# Antibody Fv variants against a Lactobacillales PPC domain-containing protein

The target was a PPC domain-containing protein from Lactobacillales.

Target sequence: MFYEKVGNDYLLRVEKNEEVLNSIQRLCQKEHIFSATFQGIGACDDVIISTYIPEKNDFVNHEKTGMLEMVSLMGNVRLKDNQFDQHAHASFSFLEDGKVNVLAGHLAKARISYTAEIRLTPINEKVTLTFDEKTGIDVWNLKQHL

Starting Fv, numbered sequentially along each chain: VH: QVQLQESGPGLVKPSETLSLTCTVSGFSVSGQELHWVRQAPGKGLEWLGVIDSSGDTYYNTPFTSRLTISVDTSKNQFSLKLSSVTAADTAVYYCARAGLGDLDHWGQGTLVTVSS VL: EIVLTQSPDFQSVTPKEKVTITCRASQSVRSFLHWYQQKPDQSPKLLIKHANLLASGIPSRFSGSGSGTDFTLTINSLEAEDAATYYCQQYNFLLWTFGQGTKLEIK

Here is the predicted structure of the unmutated complex.
Amino acid sequence: MFYEKVGNDYLLRVEKNEEVLNSIQRLCQKEHIFSATFQGIGACDDVIISTYIPEKNDFVNHEKTGMLEMVSLMGNVRLKDNQFDQHAHASFSFLEDGKVNVLAGHLAKARISYTAEIRLTPINEKVTLTFDEKTGIDVWNLKQHL
Amino acid sequence: QVQLQESGPGLVKPSETLSLTCTVSGFSVSGQELHWVRQAPGKGLEWLGVIDSSGDTYYNTPFTSRLTISVDTSKNQFSLKLSSVTAADTAVYYCARAGLGDLDHWGQGTLVTVSS
Amino acid sequence: EIVLTQSPDFQSVTPKEKVTITCRASQSVRSFLHWYQQKPDQSPKLLIKHANLLASGIPSRFSGSGSGTDFTLTINSLEAEDAATYYCQQYNFLLWTFGQGTKLEIK
């Protein structure tokens, strides 16, 4: 993976056979980034997307292989129990039977087939999580309420 | 088509360095995530470490001072060195390749005995 | 360190029965958990990847479920060839860990 700091941002070029979320984590470890937002595009050949199934109260993973365009990648980096954590959503388009199809959701893994180009913007404070009893998930621990 | 095979001495003396080579075929070691896992006789699997697709290494905590994983792209091999061995390092050693964080291809394993 | 605790350690099973093996993580590993099968004197074989995805060539009688800290491997109609030791493995954190193993034997 190649990267460069430009102003306050990092530009990443993820190479063939590299995994996108692992590449972001490695950058954050190397540059001592504890919190950030990121977005990007690329081409993948193997992806895993997670979806919530309400009747099971659980997540189900879906793998798709082949020629996939990562049309969107969006996510954030934060601390969970003083450890690196990231949360990303992505959308992928692919041809199937001459038709363009889309797979989207929580991104678990995405392997690059040609390249991915990602912008990462550090947040200059440590963003932590808090458990929200109403939704049953960890959310950003923010103090101001409107 | 994808194959991994461990090779090296089956017997190593205490305090010496255990040295193993994994020879691969059906893929290039460059740009791959490559792992070492061991299993003491009658025990479970123990993850030792990895060399990732960028050439960075990560070692399990007990081994950080003794373990070295390296790649030789010209020979299409990767290797393990474990220094200062004791009888507790007697195990079957496996090399493996990861897909997306899953060890989808394993070598056959090689038994290394640490004995005087 | 993430500890994976499997249950049971050992189970004697009858062919065609449904078998359930559990794996509990000391912290959430999200869905980043694999299952391996190891027969005597053989290398481990990937069985279930990423909690619920069948690995290539694995029979449909095997299934996986769970997320967070609690995971289950199910064999819906046990066959004699399924006698093996089963391991869970997490990869949510950089330092990978395996469960202690669950041995299945045929009655």

All structures and binding outcomes described here were predicted by computation, and none was measured in an assay.

## Heavy-chain loops CDR-H3 and CDR-H2

The first mutant carried heavy L100F in CDR-H3, where leucine had packed against target Asp46, Ile48, Lys109 and Arg111. Relative to the starting design, which served as the initial template, the edit was predicted to strongly disfavor complex formation. The mutant could not be placed reliably on the target, so its contacts were unknown. The rigid aromatic ring may have been too bulky for the site.

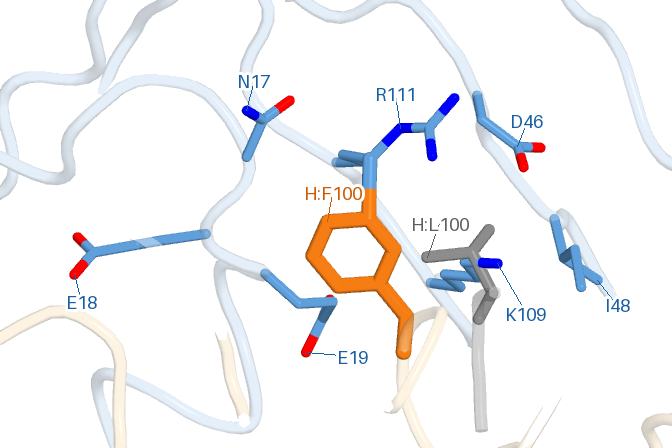
Heavy L100F near target Asp46, Ile48, Lys109 and Arg111, with the old side chain in gray, the new one in orange and target residues in blue. Here and below, any dashes link polar atoms that lie close in one sampled model; a bond that most other predictions lack is treated as absent in the text.

Heavy L100Q put a polar amide in place of the same leucine and its four packing partners' hydrophobic neighbor. In predicted binding, this mutant was severely impaired, and the template was retained. Again, no dependable bound arrangement emerged. Glutamine is close to leucine in size, which suggested that the surface formed by target Ile48 and the aliphatic stems of Lys109 and Arg111 also needed a nonpolar partner.

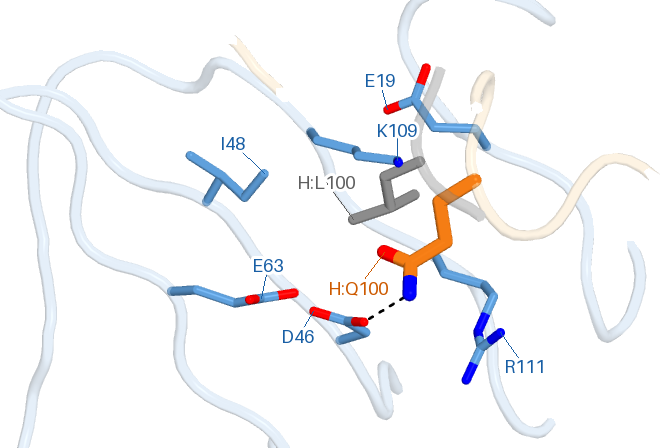
Heavy L100Q with target Asp46, Ile48, Lys109 and Arg111.

Heavy D52E lengthened a CDR-H2 aspartate that had rested against target Arg26 and formed a salt bridge with it. The computed verdict was beneficial, and this mutant became the template. Glu52 kept the salt bridge and added a hydrogen bond to target Asn22, although heavy Ser54 lost its bond to target Glu18. The extra methylene probably let the carboxylate reach two residues on the same target helix.

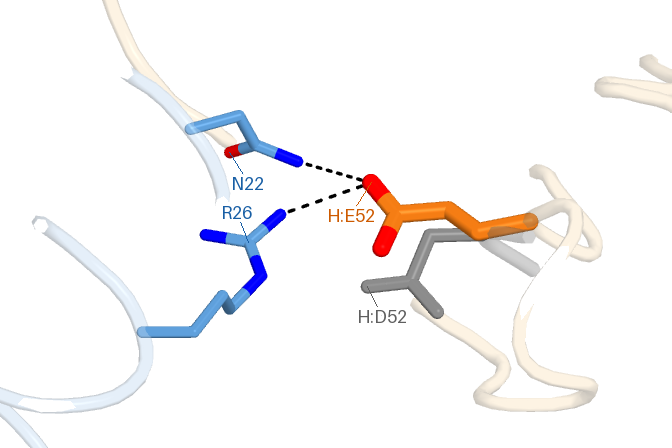
Heavy D52E with target Asn22 and Arg26.

Heavy L100F was examined again, now alongside Glu52, replacing the leucine that lay against target Asp46, Ile48, Lys109 and Arg111. Predicted binding was greatly diminished, and the edit was dropped. The model once more gave no trustworthy complex, implying that the altered CDR-H2 could not compensate for a poor fit in CDR-H3.

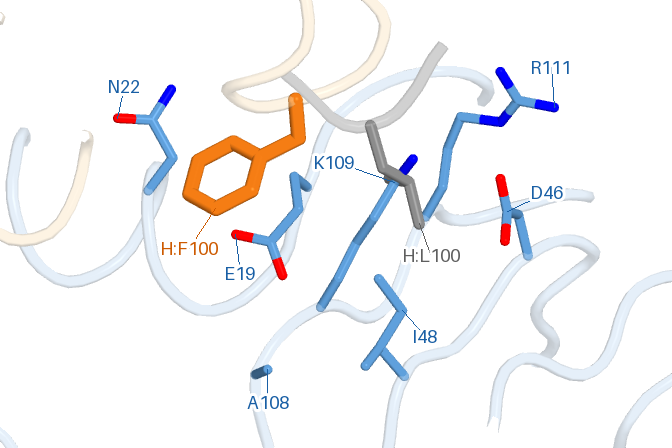
Heavy L100F with target Glu19, Asp46, Ile48, Lys109 and Arg111.

Heavy S53P replaced a CDR-H2 serine that had packed against target Asn17. Compared with the template, the edit appeared to favor complex formation in the model and was carried forward. Pro53 contacted both Asn17 and Glu18. Its ring plausibly offered this target loop more packing surface while restraining the binder's backbone.

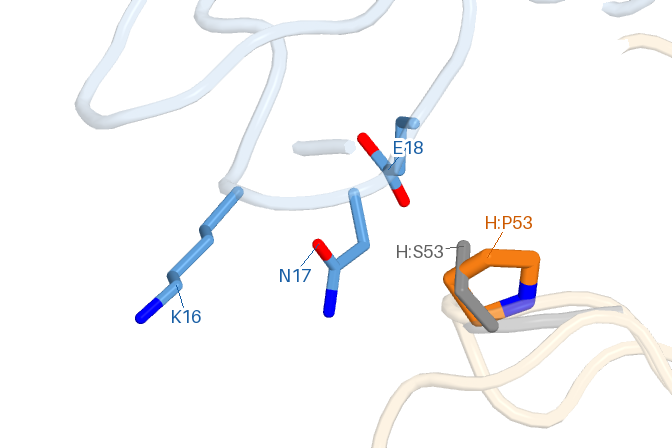
Heavy S53P with target Lys16, Asn17 and Glu18.

## Light-chain loops CDR-L1 and CDR-L3

Light S31G removed a CDR-L1 side chain that had hydrogen-bonded to target Asn61. Predicted binding was essentially unchanged, and the template kept serine. Gly31 only grazed Asn61, and heavy Pro53 lost its contact with target Glu18. The serine's bond evidently contributed little, perhaps because water could take its place.

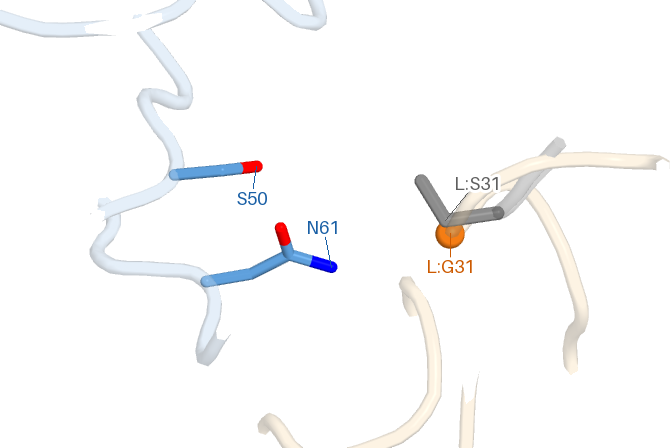
Light S31G with target Ser50 and Asn61.

Light Y91D exchanged a CDR-L3 tyrosine, which had leaned on target Lys109, for aspartate. The edit was computed to be beneficial and entered the template. Asp91 formed a salt bridge with Lys109, and light His50 gained packing against the same lysine. Pairing the lysine's charge seemed to suit this site better than covering it with an aromatic ring.

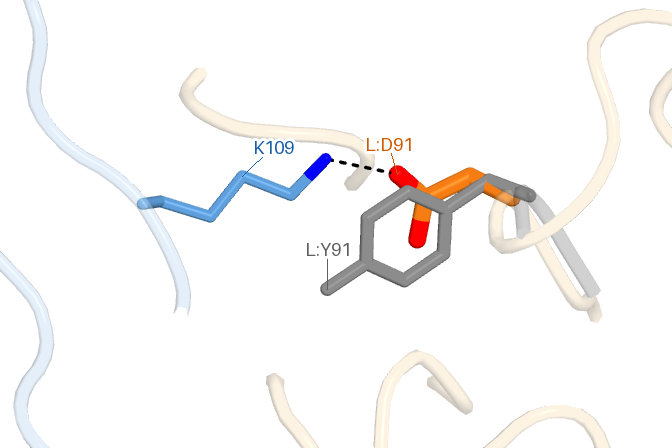
Light Y91D with target Lys109.

## The leucines around target Ile48

Heavy L100V shortened the leucine that contacted target Asp46, Ile48, Lys109 and Arg111. Modelled binding was largely unaffected, and leucine stayed in the template. Val100 preserved all of these contacts. Taken with the phenylalanine and glutamine mutants, this suggested that the site wanted a branched aliphatic side chain but allowed some latitude in its length.

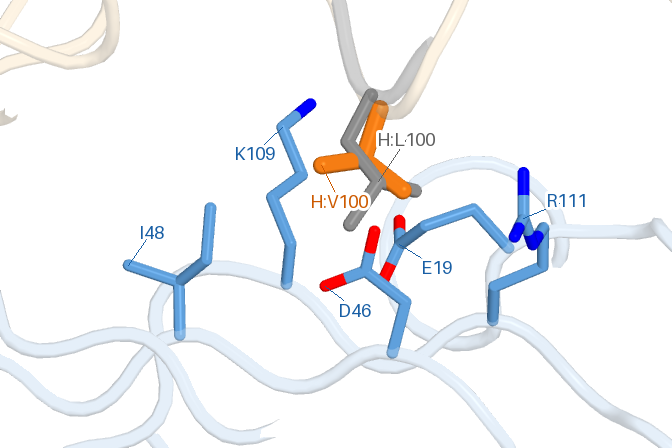
Heavy L100V with target Glu19, Asp46, Ile48, Lys109 and Arg111.

Light L53V made the same substitution in CDR-L2, where leucine had packed against target Ile48 and Asn61. Relative to the template, it was predicted to disfavor complex formation and was not kept. Val53 retained only the Asn61 contact, and heavy Leu100 also lost touch with Ile48. Leucine's reach was probably needed here to keep that hydrophobic target residue covered by both chains.

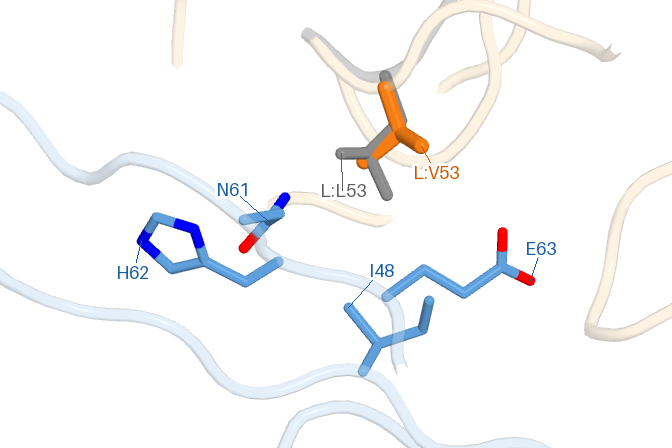
Light L53V with target Ile48, Asn61, His62 and Glu63.

## CDR-H2 and the light-chain loops

The next mutant combined heavy P53E with light F93H. In the template, Pro53 packed against target Asn17, while Phe93 in CDR-L3 made only marginal contact with target Gln83. The pair was computed to be inconsequential and was not adopted. Glu53 lay against Asn17 and Glu18, whereas His93 had no consistent partner. Packing was also lost between light His50 and target Asn61, and between light Leu94 and target Arg26. Both positions may have been tolerant, or opposing effects may have cancelled.

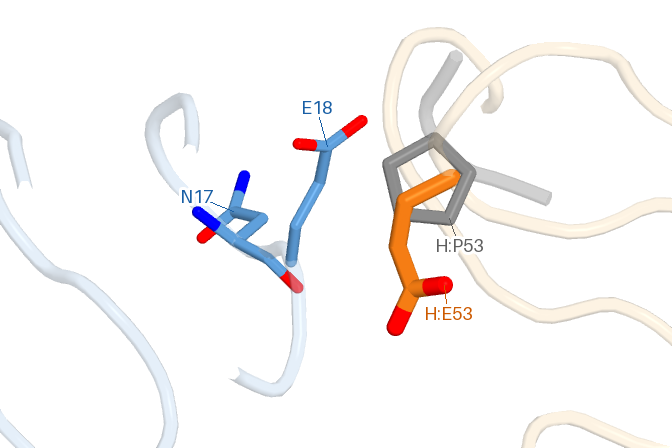
Heavy P53E with target Asn17 and Glu18.

Light R30K/S31T altered adjacent CDR-L1 residues, of which Arg30 had hydrogen-bonded to the backbone of target Gln86 and Ser31 to target Asn61. Predicted binding was enhanced, and both edits joined the template. The hydrogen bonds survived, while Lys30 added a salt bridge with target Asp85 and Thr31 packed against target Phe59. Light Ser67 also gained packing against Phe59, as did light Phe93 against target Gln83. The new charge pair and threonine's methyl group could each have helped, but neither edit was tested alone.

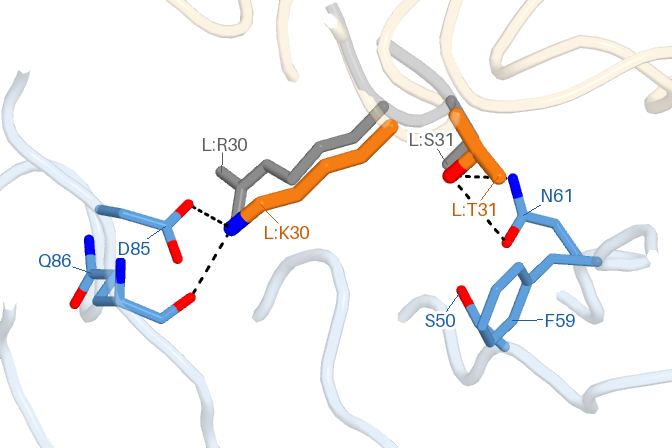
Light R30K/S31T with target Phe59, Asn61, Asp85 and Gln86.

Heavy Y58D was paired with light D91E. Tyr58 in CDR-H2 had packed against target Arg26, and Asp91 had formed the salt bridge with target Lys109. In the model, the edits seemed to leave complex formation unaffected, so the template stood. Glu91 maintained the Lys109 bridge, and both heavy Asp58 and heavy Asp56 formed bridges to Arg26. Light Thr31 gained packing against target Asn61, while heavy Pro53 lost it against target Glu18. With heavy Glu52 already paired to Arg26, further carboxylates may only have offset their desolvation cost and the lost tyrosine contact.

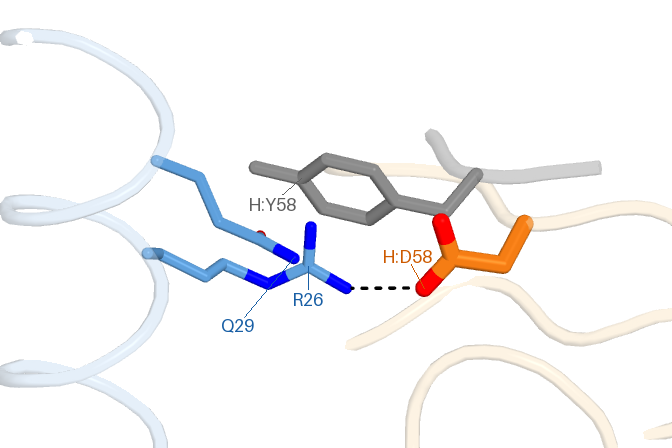
Heavy Y58D with target Arg26 and Gln29.

Light T31H/D91Y replaced the threonine that engaged target Phe59 and Asn61 and the aspartate that paired with target Lys109. In predicted binding, the mutant was severely impaired, and it was set aside. His31 merely brushed target Ser50 and Asn61, and Tyr91 packed against Lys109 without a salt bridge. Light Phe32 and His50 both lost their contact with Lys109, while light Asn52 lost packing against target Val60 and gained a hydrogen bond to Asn61. The earlier Y91D result implicated the missing charge pair, and a poorly fitting histidine may have added to the penalty.

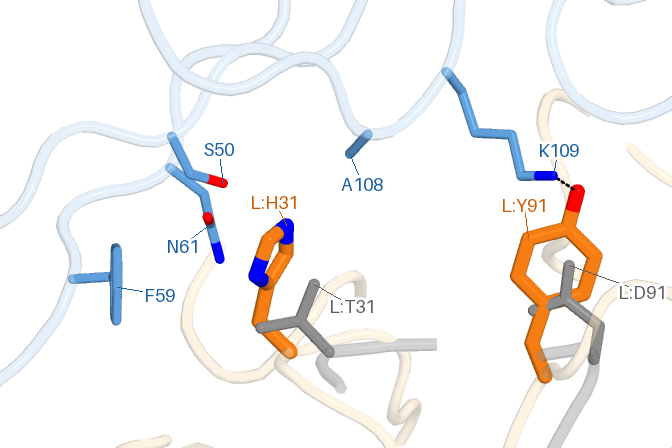
Light T31H/D91Y with target Ser50, Phe59, Asn61 and Lys109.

## Heavy-chain loops CDR-H1 and CDR-H3

Heavy Q32L changed a CDR-H1 glutamine that had scarcely reached target Asn17. The computed effect was negligible, and the edit was not retained. Leu32 made no persistent target contact, and packing lapsed between heavy Pro53 and target Glu18 and between heavy Leu100 and target Arg111. The position was probably too peripheral for added hydrophobicity to matter.

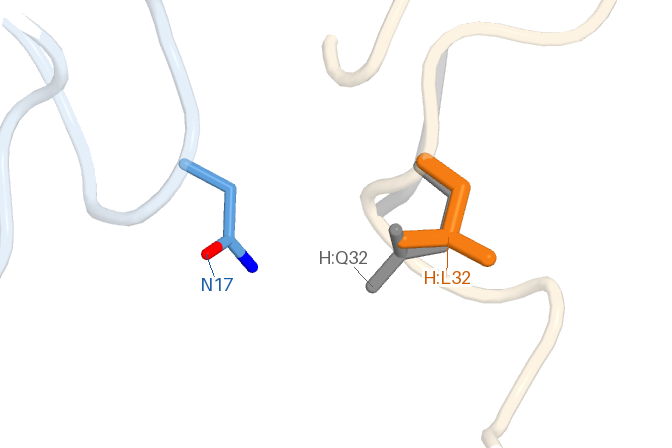
Heavy Q32L with target Asn17.

Heavy G99Y placed a large side chain at a CDR-H3 glycine that had been in faint contact with target Arg111. Predicted binding was about the same, leaving the template as it was. Tyr99 hydrogen-bonded to target Asp46 and packed against Asp46 and Arg111. Heavy Glu52 gained packing against target Arg26, as did light Thr31 against target Asn61. However, Glu52 lost its bond to target Asn22, and heavy Gly31 and Pro53 lost their contacts with target Asn17. Gains at CDR-H3 were apparently balanced by losses in the other heavy-chain loops.

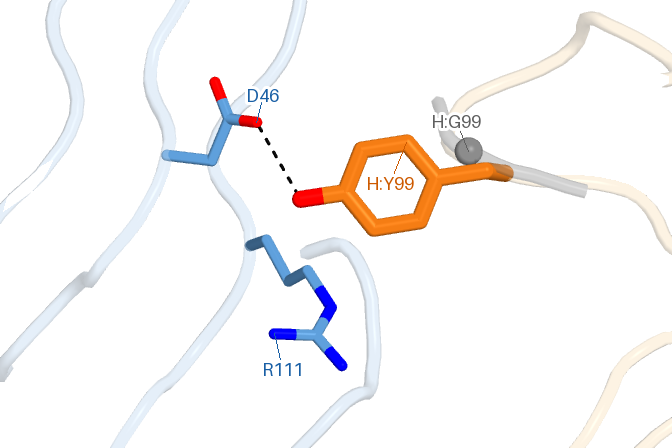
Heavy G99Y with target Asp46 and Arg111.

## The interface as a whole

The best design carried heavy D52E/S53P and light R30K/S31T/Y91D. It was predicted to bind far better than the starting Fv, and its interface was modelled with confidence.

Final Fv: VH: QVQLQESGPGLVKPSETLSLTCTVSGFSVSGQELHWVRQAPGKGLEWLGVIEPSGDTYYNTPFTSRLTISVDTSKNQFSLKLSSVTAADTAVYYCARAGLGDLDHWGQGTLVTVSS VL: EIVLTQSPDFQSVTPKEKVTITCRASQSVKTFLHWYQQKPDQSPKLLIKHANLLASGIPSRFSGSGSGTDFTLTINSLEAEDAATYYCQQDNFLLWTFGQGTKLEIK

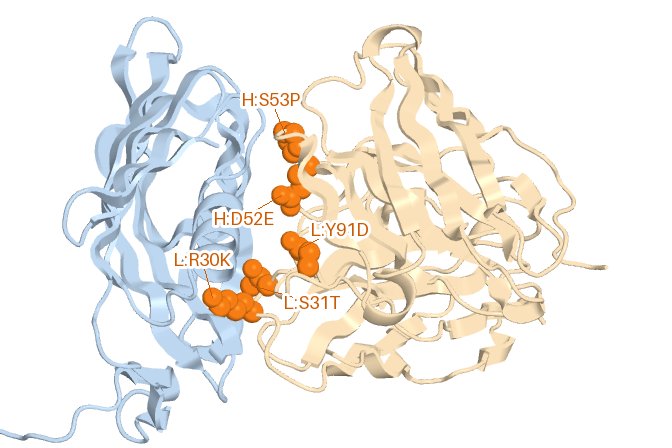
The final complex, with the target in pale blue, the binder in pale orange and side chains that differ from the start as orange spheres.

The predictions favored aliphatic side chains over target Ile48, with leucine or valine at heavy position 100 and the longer leucine at light position 53. Around this patch they favored complementary charges: an acid at light 91 for target Lys109, and glutamate at heavy 52 for target Arg26 and Asn22. Proline at heavy 53 was preferred to serine beside target Asn17 and Glu18. Light Lys30 and Thr31, taken together, suited target Asp85, Gln86, Phe59 and Asn61. Light Lys49, His50, Asn52, Gly66 and Ser67 also lined the target strand from Asp58 to Glu63, although no edit tested their importance.

The predictions argued against phenylalanine or glutamine at heavy 100, valine at light 53, and the combination of histidine at light 31 with tyrosine at light 91. Extra acids around target Arg26, leucine at heavy 32 and tyrosine at heavy 99 brought no net predicted gain. Overall, the favored binder kept target Ile48 covered and paired the surrounding charges without displacing existing contacts.